# Nanobody variants against a Copia-like N-terminal domain protein

Target, retrotransposon Copia-like N-terminal domain-containing protein from Pentapetalae (possibly one domain of it): MVLVSKVLEGDNYSTWSRAMRISLSAKNKIGFVTVSIKPPSSTDDSFPLWQRCNDMVISWLLNSIHLNIASSVIYVETATEIWADLQERFSQGTIQEFIKSSETLWNMSRGNN
Starting binder, a nanobody of 120 residues: DVQLVESGGGLVQAGGSLGLSCAASGTISSNSVMGWYRQAPGKQREMVATSLNEEFGRYADSAKGRFTISRDNAKNTVYLQMNSLKPEDTAVYYCNYVYDDDYGKLQDYWGQGTQVTVSS

Predicted structure:
């Protein structure tokens, strides 16, 4: 299941993250990526439900990103950690995006479809 | 509603292998997660493996390296291949199906369970 119209490909993080935030908020799951829903202790009775919900959000995230990116984050155990990793790797500032686009639009498929 | 039908449990010698399957039918959502849990006598039900999608799964530490989860979305079926079984793997194994409905509420379904018994 895909919550966005275009998967994360590395150079569309701004658009992708905004669409994902909107979709996660609509599903009342934004707290799994903003850390407002804290994981309970593994011995707490609420942990199994939290774990399944966390896994659901992870599934949505993995289905919304390019397979090559997904394979690099699969070992992370929480939706919060995946979200933070994607933000760290792909939310480069305007200067970094400008440098990247001026040096090398070299192999990202960016057709004007 | 979702119905889950588990199969593949049984009695096996330590070191042996079993394959479990769980087919989901009814009102099936493509935004679903399927997995396997187990409950030994006197213990709480614990996660064994979760299929996040057709490409990726997640495992409990006790299952890593021995168990493999897979999912066939065309058949709405999740499989658990269990190798190198130990007596401490003895439990009732439950299939789980989880999806998020149109109102953002988590819907959570369980199978009836299949007994796995590993003799020493």
């Amino acid at each position: 299941m895909v919550l966005v119209s275009k998967v994360l490909e590395g150079d569309n993080y701004s658009t992708w993250s905004r669409a994902m935030r909107i979709s996660l908020s609509a599903k009342n799951k934004i707290g799994f990526v903003t850390v407002s829903i804290k994981p309970p202790s593994s011995t707490d009775d609420s942990f199994p439900l939290w774990q399944r919900c966390n896994d659901m959000v992870i599934s949505w995230l993995l289905n919304s990103i390019h397979l090559n990116i997904a394979s690099s984050v699969i070992y992370v155990e929480t939706a919060t950690e995946i979200w933070a990793d994607l933000q760290e790797r792909f939310s480069q500032g305007t200067i970094q995006e400008f440098i990247k686009s001026s040096e090398t639009l070299w192999n990202m498929s960016r057709g004007n479809n | 509603d979702v119905q889950l039908v588990e199969s593949g449990g049984g009695l096996v010698q330590a070191g042996g292998s079993l394959g479990l399957s769980c087919a989901a039918s009814g009102t099936i959502s493509s935004n679903s997660v399927m997995g396997w849990y187990r409950q030994a006598p006197g213990k709480q039900r614990e996660m064994v493996a979760t299929s996040l999608n057709e490409e990726f799964g997640r495992y409990a530490d006790s299952a890593k390296g021995r168990f493999t989860i897979s999912r066939d979305n065309a058949k709405n079926t999740v499989y658990l291949q269990m190798n190198s079984l130990k007596p401490e793997d003895t439990a009732v194994y439950y299939c789980n199906y989880v999806y998020d409905d149109d109102y953002g509420k988590l819907q959570d379904y369980w199978g009836q369970g299949t007994q796995v018994t590993v003799s020493s």

Binding was never measured: the structures were modelled, and each variant was judged in silico by how a model rated its interface. Residues were numbered sequentially along each chain, not by an antibody scheme.

The site on the target was mostly helical. It offered a greasy strip (M56, I58, L62, L67, A70, with I74 and V76 in a nearby loop), an acid, D55, beside it, and basic residues K27, K29 and R52. M1 and L3 lay at one edge.

In the starting model, the binder's CDR2 covered the greasy strip with L52 and F56, while R58 formed a salt bridge with D55. In CDR3, D100 paired with K27 and K29, D108 paired with R52, and L106 sat against L49 and C53. CDR1 added N31 on M1 and V33 on M56. This design was the first current lead.

## L52->I

The first variant changed L52, in the middle of CDR2, to isoleucine. It was expected to be a weaker binder than the starting design, which stayed the current lead. L52 had packed on D55, I58 and L62, with a backbone H-bond to S59. I52 kept all of these and also touched S59, so the contacts do not explain the drop.

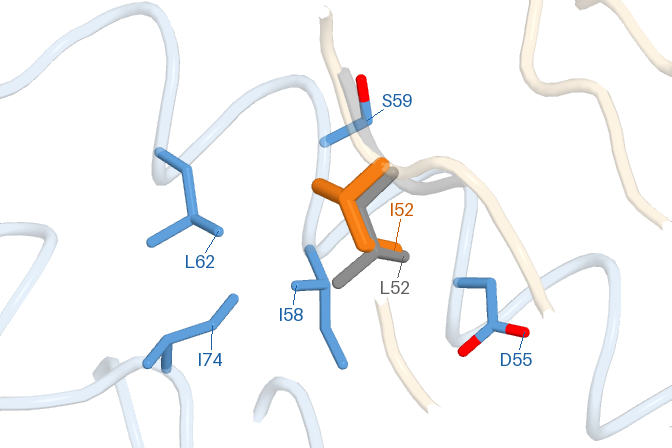
L52->I, with the old side chain in gray, the new one in orange and target residues D55, I58, S59, L62 and I74 in blue. Dashes in these pictures mark polar contacts in a single prediction; the text counts only contacts that most of the models share.

## L106->I

Here L106, in CDR3, became isoleucine. No clear change in binding was expected, and the lead was kept. L106 had rested on L49 and C53; I106 kept C53 but exchanged L49 for K29 and M56. Both side chains are non-polar and equal in size, which may be why the swap was tolerated.

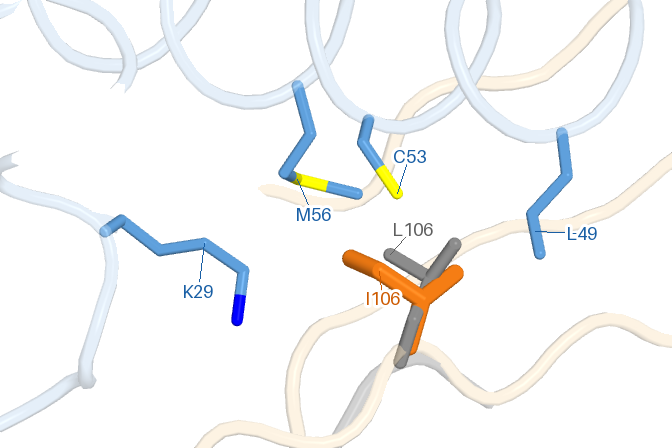
L106->I beside target residues K29, L49, C53 and M56.

## S32->T

This replacement added one methyl group to S32 in CDR1. The variant was predicted to bind about as well as the current lead, which was not replaced. S32 had only grazed M56, and T32 made no lasting contact with the target, although neighbouring V33 now reached D55. With so little at stake at this position, a flat result is unsurprising.

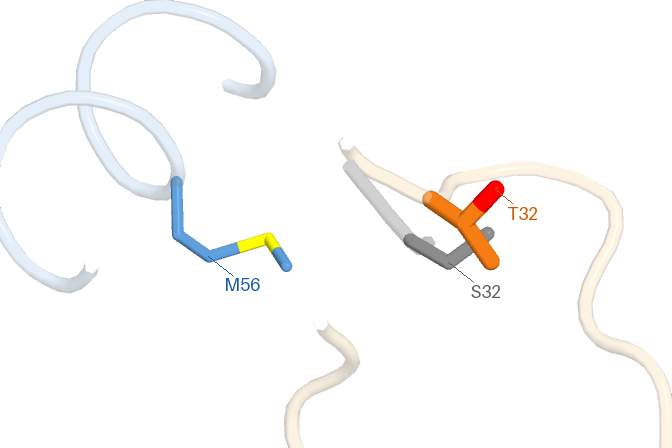
S32->T near target residue M56.

## D108->I

D108, late in CDR3, was replaced with isoleucine. Again the variant was expected to be neither clearly stronger nor clearly weaker, and the lead stood. D108 had formed a salt bridge with R52. I108 lost that charge pairing but still packed on R52, and L106 shifted to touch R52 and M56. The new non-polar contacts possibly offset the lost salt bridge.

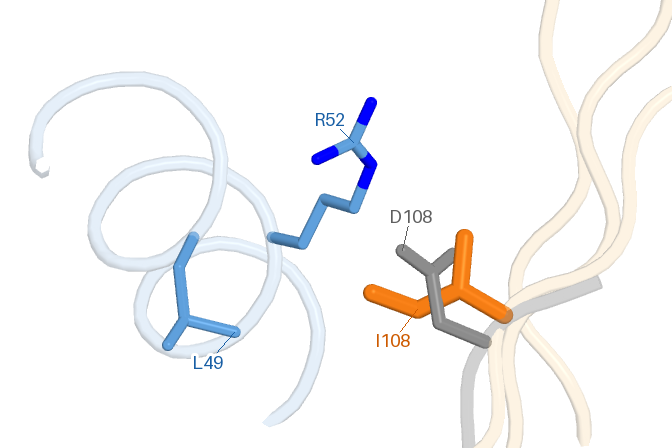
D108->I with target residues L49 and R52.

## L52->F

Position 52 was tried again, this time with phenylalanine. This variant was expected to be a stronger binder than the starting design and became the current lead. F52 kept the contacts of L52 with D55, I58 and L62 and the backbone H-bond to S59, and it added packing on S59 and I74. Its larger aromatic ring probably covered more of the greasy strip. Nearby, the R58 side chain gained an H-bond to the backbone of E77.

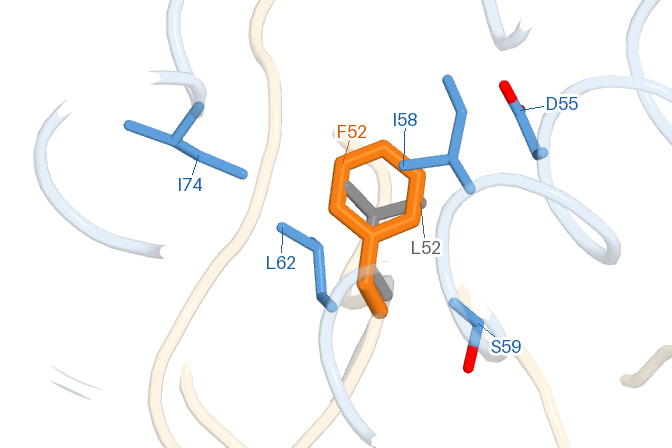
L52->F among target residues D55, I58, S59, L62 and I74.

## N31->F/F52->M/Y99->F

Three replacements were made together: N31 in CDR1, the new F52 in CDR2 and Y99 in CDR3. The variant was expected to be a much weaker binder, and the F52 design remained the lead. In that lead, the N31 side chain made an H-bond to the backbone of M1, F52 covered the greasy strip, and Y99 only brushed M56. The model could not place the new complex with confidence, so there are no reliable new contacts to read, and the loss cannot be assigned to any one replacement.

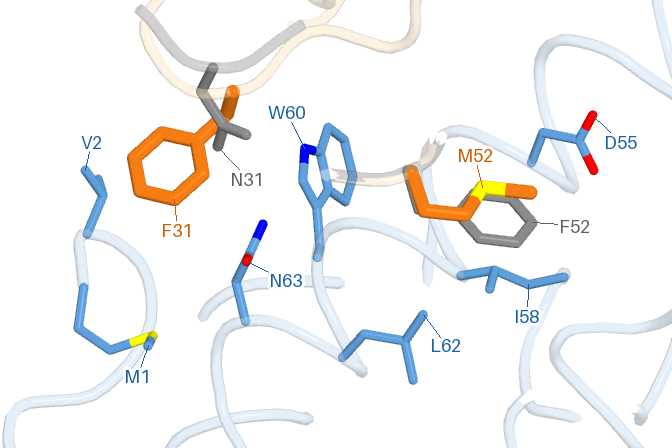
N31->F and F52->M, with target residues M1, V2, D55, I58, W60, L62 and N63.

## G57->I

G57, in CDR2 between F56 and R58, became isoleucine. The result was expected to be a weaker binder, so the lead did not change. Neither G57 nor I57 did more than skim I74; the differences lay in the neighbours. T50 lost its packing on D55, and R58 gave up its salt bridge with D55, its side chain bonding to the backbone of V76 instead of E77. The bulkier residue may have disturbed this part of CDR2.

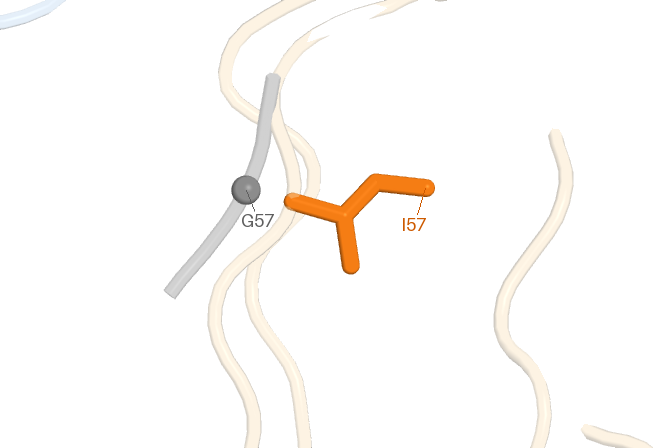
G57->I, where no target residue lies close enough to be drawn.

## F52->W

The phenylalanine at position 52 was exchanged for tryptophan. This was expected to be a stronger binder still, and it took over as the current lead. W52 retained every contact of F52, from D55 to I74, and added an H-bond to D55. A larger aromatic side chain that can also form an H-bond plausibly suits a greasy surface with an acid beside it. R58 gained packing on Q51 but lost its bond to E77.

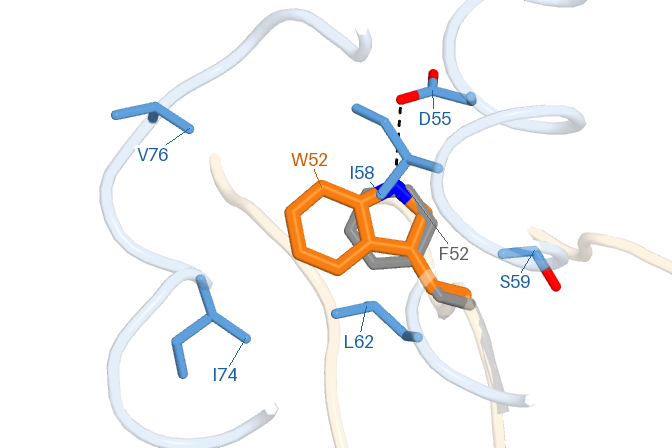
F52->W with target residues D55, I58, S59, L62, I74 and V76.

## E55->Q

In CDR2, E55 was changed to glutamine, which is close in size but uncharged. No real difference in binding was expected, and the W52 design stayed in the lead. E55 had packed on L67, a contact that Q55 all but gave up. The charge had no partner on the target, which may be why its removal mattered little.

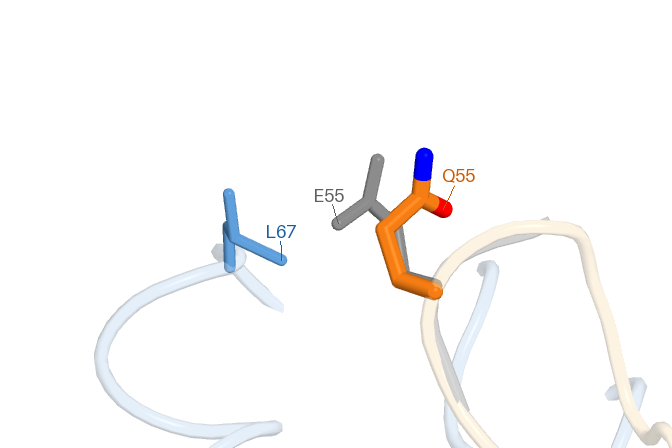
E55->Q beside target residue L67.

## D100->L/D101->F/G104->E

This variant altered three CDR3 positions at once. It was expected to be a weaker binder, and the lead was retained. D100 had formed salt bridges with K27 and K29 while packing on K27 and W60; L100 kept only the packing. D101 had barely met K27, and F101 made no stable contact. G104 lost its backbone H-bond to K29, and E104 packed on N28. Losing an acid that faced two lysines fits the decline, but the three changes were not separated.

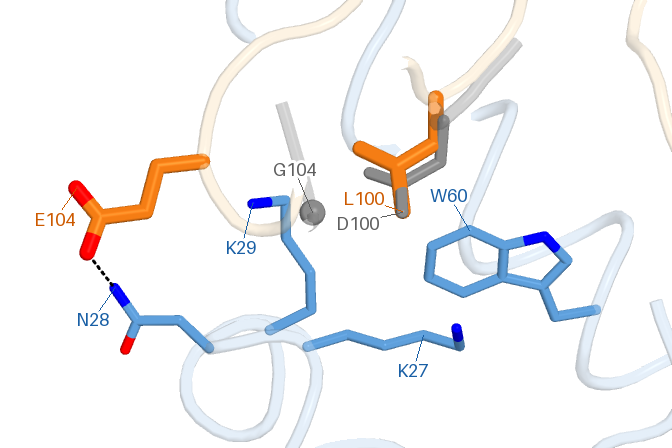
D100->L and G104->E near target residues K27, N28, K29 and W60.

## S30->N/W52->T/D108->V

Replacements in all three CDRs were combined here. The variant was expected to be a much weaker binder and was not carried forward. In the lead, S30 scarcely met M1, W52 spanned the greasy strip, and D108 held its salt bridge with R52. The new complex had no trustworthy predicted pose, so its contacts cannot be compared. The small T52 could not have covered what W52 did, but its share of the loss is unknown.

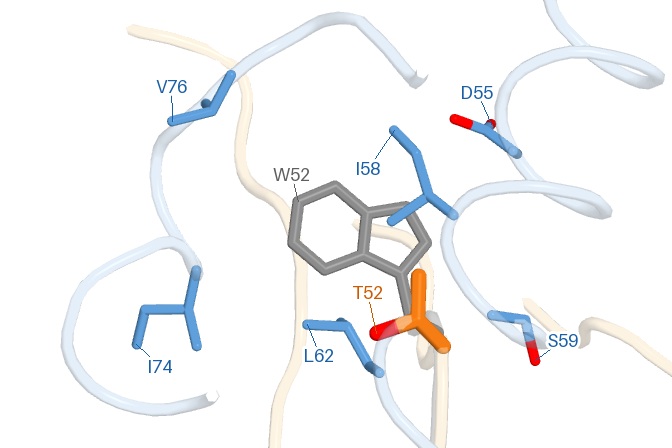
W52->T with target residues D55, I58, S59, L62, I74 and V76.

## L106->R

L106 was replaced with arginine. The variant was expected to be a weaker binder, leaving the lead in place. L106 now packed on R52, C53 and M56; R106 touched L49 and M56 but brought its positive charge close to that of R52. This repulsion is a likely reason for the loss. D100 also lost its salt bridge with K27, and G104 its backbone H-bond to K29.

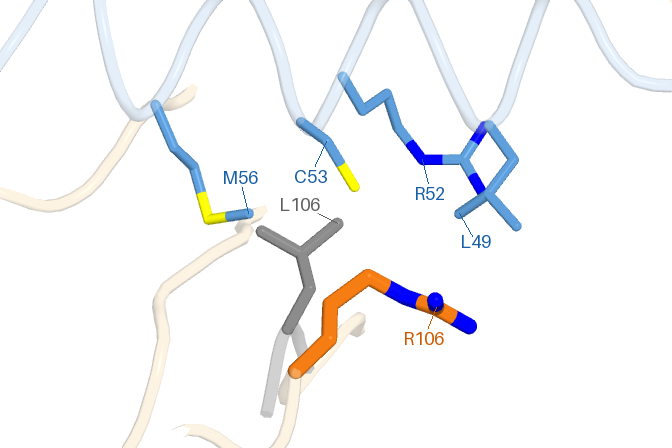
L106->R among target residues L49, R52, C53 and M56.

## W52->M

At position 52, tryptophan gave way to methionine, this time alone. It was expected to be a much weaker binder, and W52 was kept. M52 still packed on D55, I58, S59 and L62 and held the backbone H-bond to S59, but it lost I74 and the H-bond to D55. A flexible, non-aromatic chain apparently could not stand in for the broad ring. T50, E55 and R58 each lost a packing contact as well.

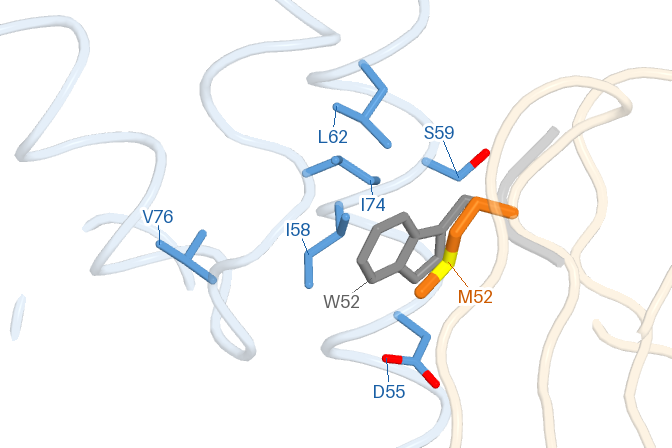
W52->M with target residues D55, I58, S59, L62, I74 and V76.

## W52->Q

Glutamine was then tried at the same position. This variant, too, was expected to be a much weaker binder, and the lead held. Q52 preserved the H-bond to D55 and the backbone H-bond to S59, yet no longer packed on D55 or I74. Keeping the H-bonds was evidently not enough; a polar side chain probably suits the greasy strip poorly.

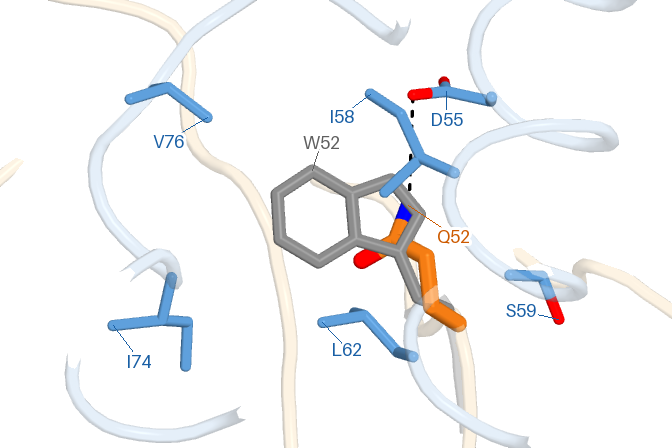
W52->Q with target residues D55, I58, S59, L62, I74 and V76.

## F56->I

F56, the other large CDR2 side chain, became isoleucine. The variant was expected to be a much weaker binder, and the lead was unchanged. F56 had packed on L62, L67, A70, S71 and I74; I56 lost L67 and S71, and W52 lost its contact with I74. The smaller side chain likely left part of the greasy surface uncovered.

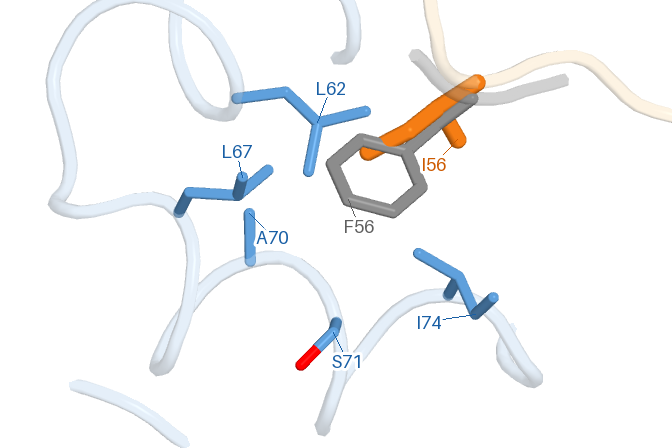
F56->I among target residues L62, L67, A70, S71 and I74.

## N31->H/V33->A/L106->V

The last variant combined two CDR1 replacements with one in CDR3. It was expected to be a stronger binder than the W52 design and replaced it as the lead. N31 had packed on M1 alone; H31 reached M1, L3, W60 and N63 and made a backbone H-bond to W60. A33 kept D55 but lost M56, while V106 kept only C53. S30 and S32 gained backbone H-bonds to N63 and S59, and N53 lost its bond to N63. The added contacts cluster in CDR1, but the replacements were not tested separately, so none can take the credit.

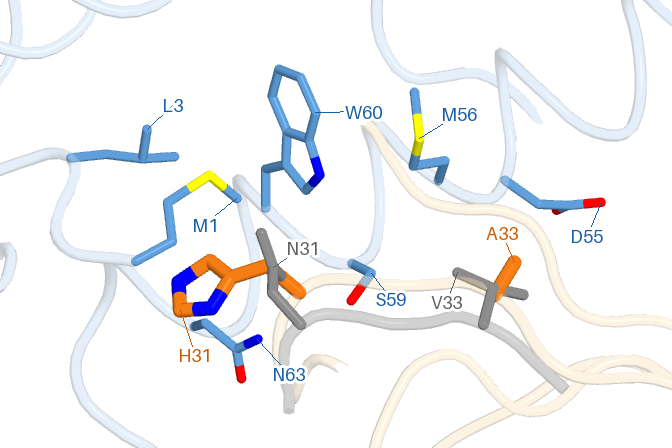
N31->H and V33->A with target residues M1, L3, D55, M56, S59, W60 and N63.

## The final design

The best design overall was this last one, carrying N31->H, V33->A, L52->W and L106->V. It was expected to be a much stronger binder than the starting design, and its interface was modelled with confidence.

Final binder: DVQLVESGGGLVQAGGSLGLSCAASGTISSHSAMGWYRQAPGKQREMVATSWNEEFGRYADSAKGRFTISRDNAKNTVYLQMNSLKPEDTAVYYCNYVYDDDYGKVQDYWGQGTQVTVSS

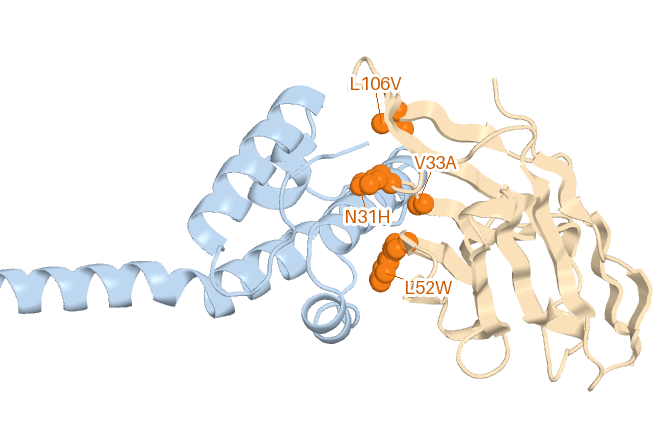
The whole final complex, with the target in pale blue, the binder in pale orange and the side chains that differ from the start as orange spheres.

## What this target wants from a binder

The predictions favor a large aromatic side chain at position 52, set against D55, I58, S59, L62 and I74. Tryptophan was preferred to phenylalanine, and phenylalanine to leucine; isoleucine, methionine and glutamine each fell short of the lead they were tested against. Position 56 also appears to need its aromatic ring, though only isoleucine was tried there. G57 is best left small.

In CDR3, position 106 favors a modest non-polar side chain: isoleucine matched leucine, valine appeared in the best design, and arginine, close to R52, is best avoided. An acid at position 100 suits K27 and K29, although its loss was tested only alongside other changes. The salt bridge from D108 to R52 seemed dispensable in the starting design, as did the charge of E55 in a later one. In CDR1, histidine at position 31 is promising, with its own contribution still unproven.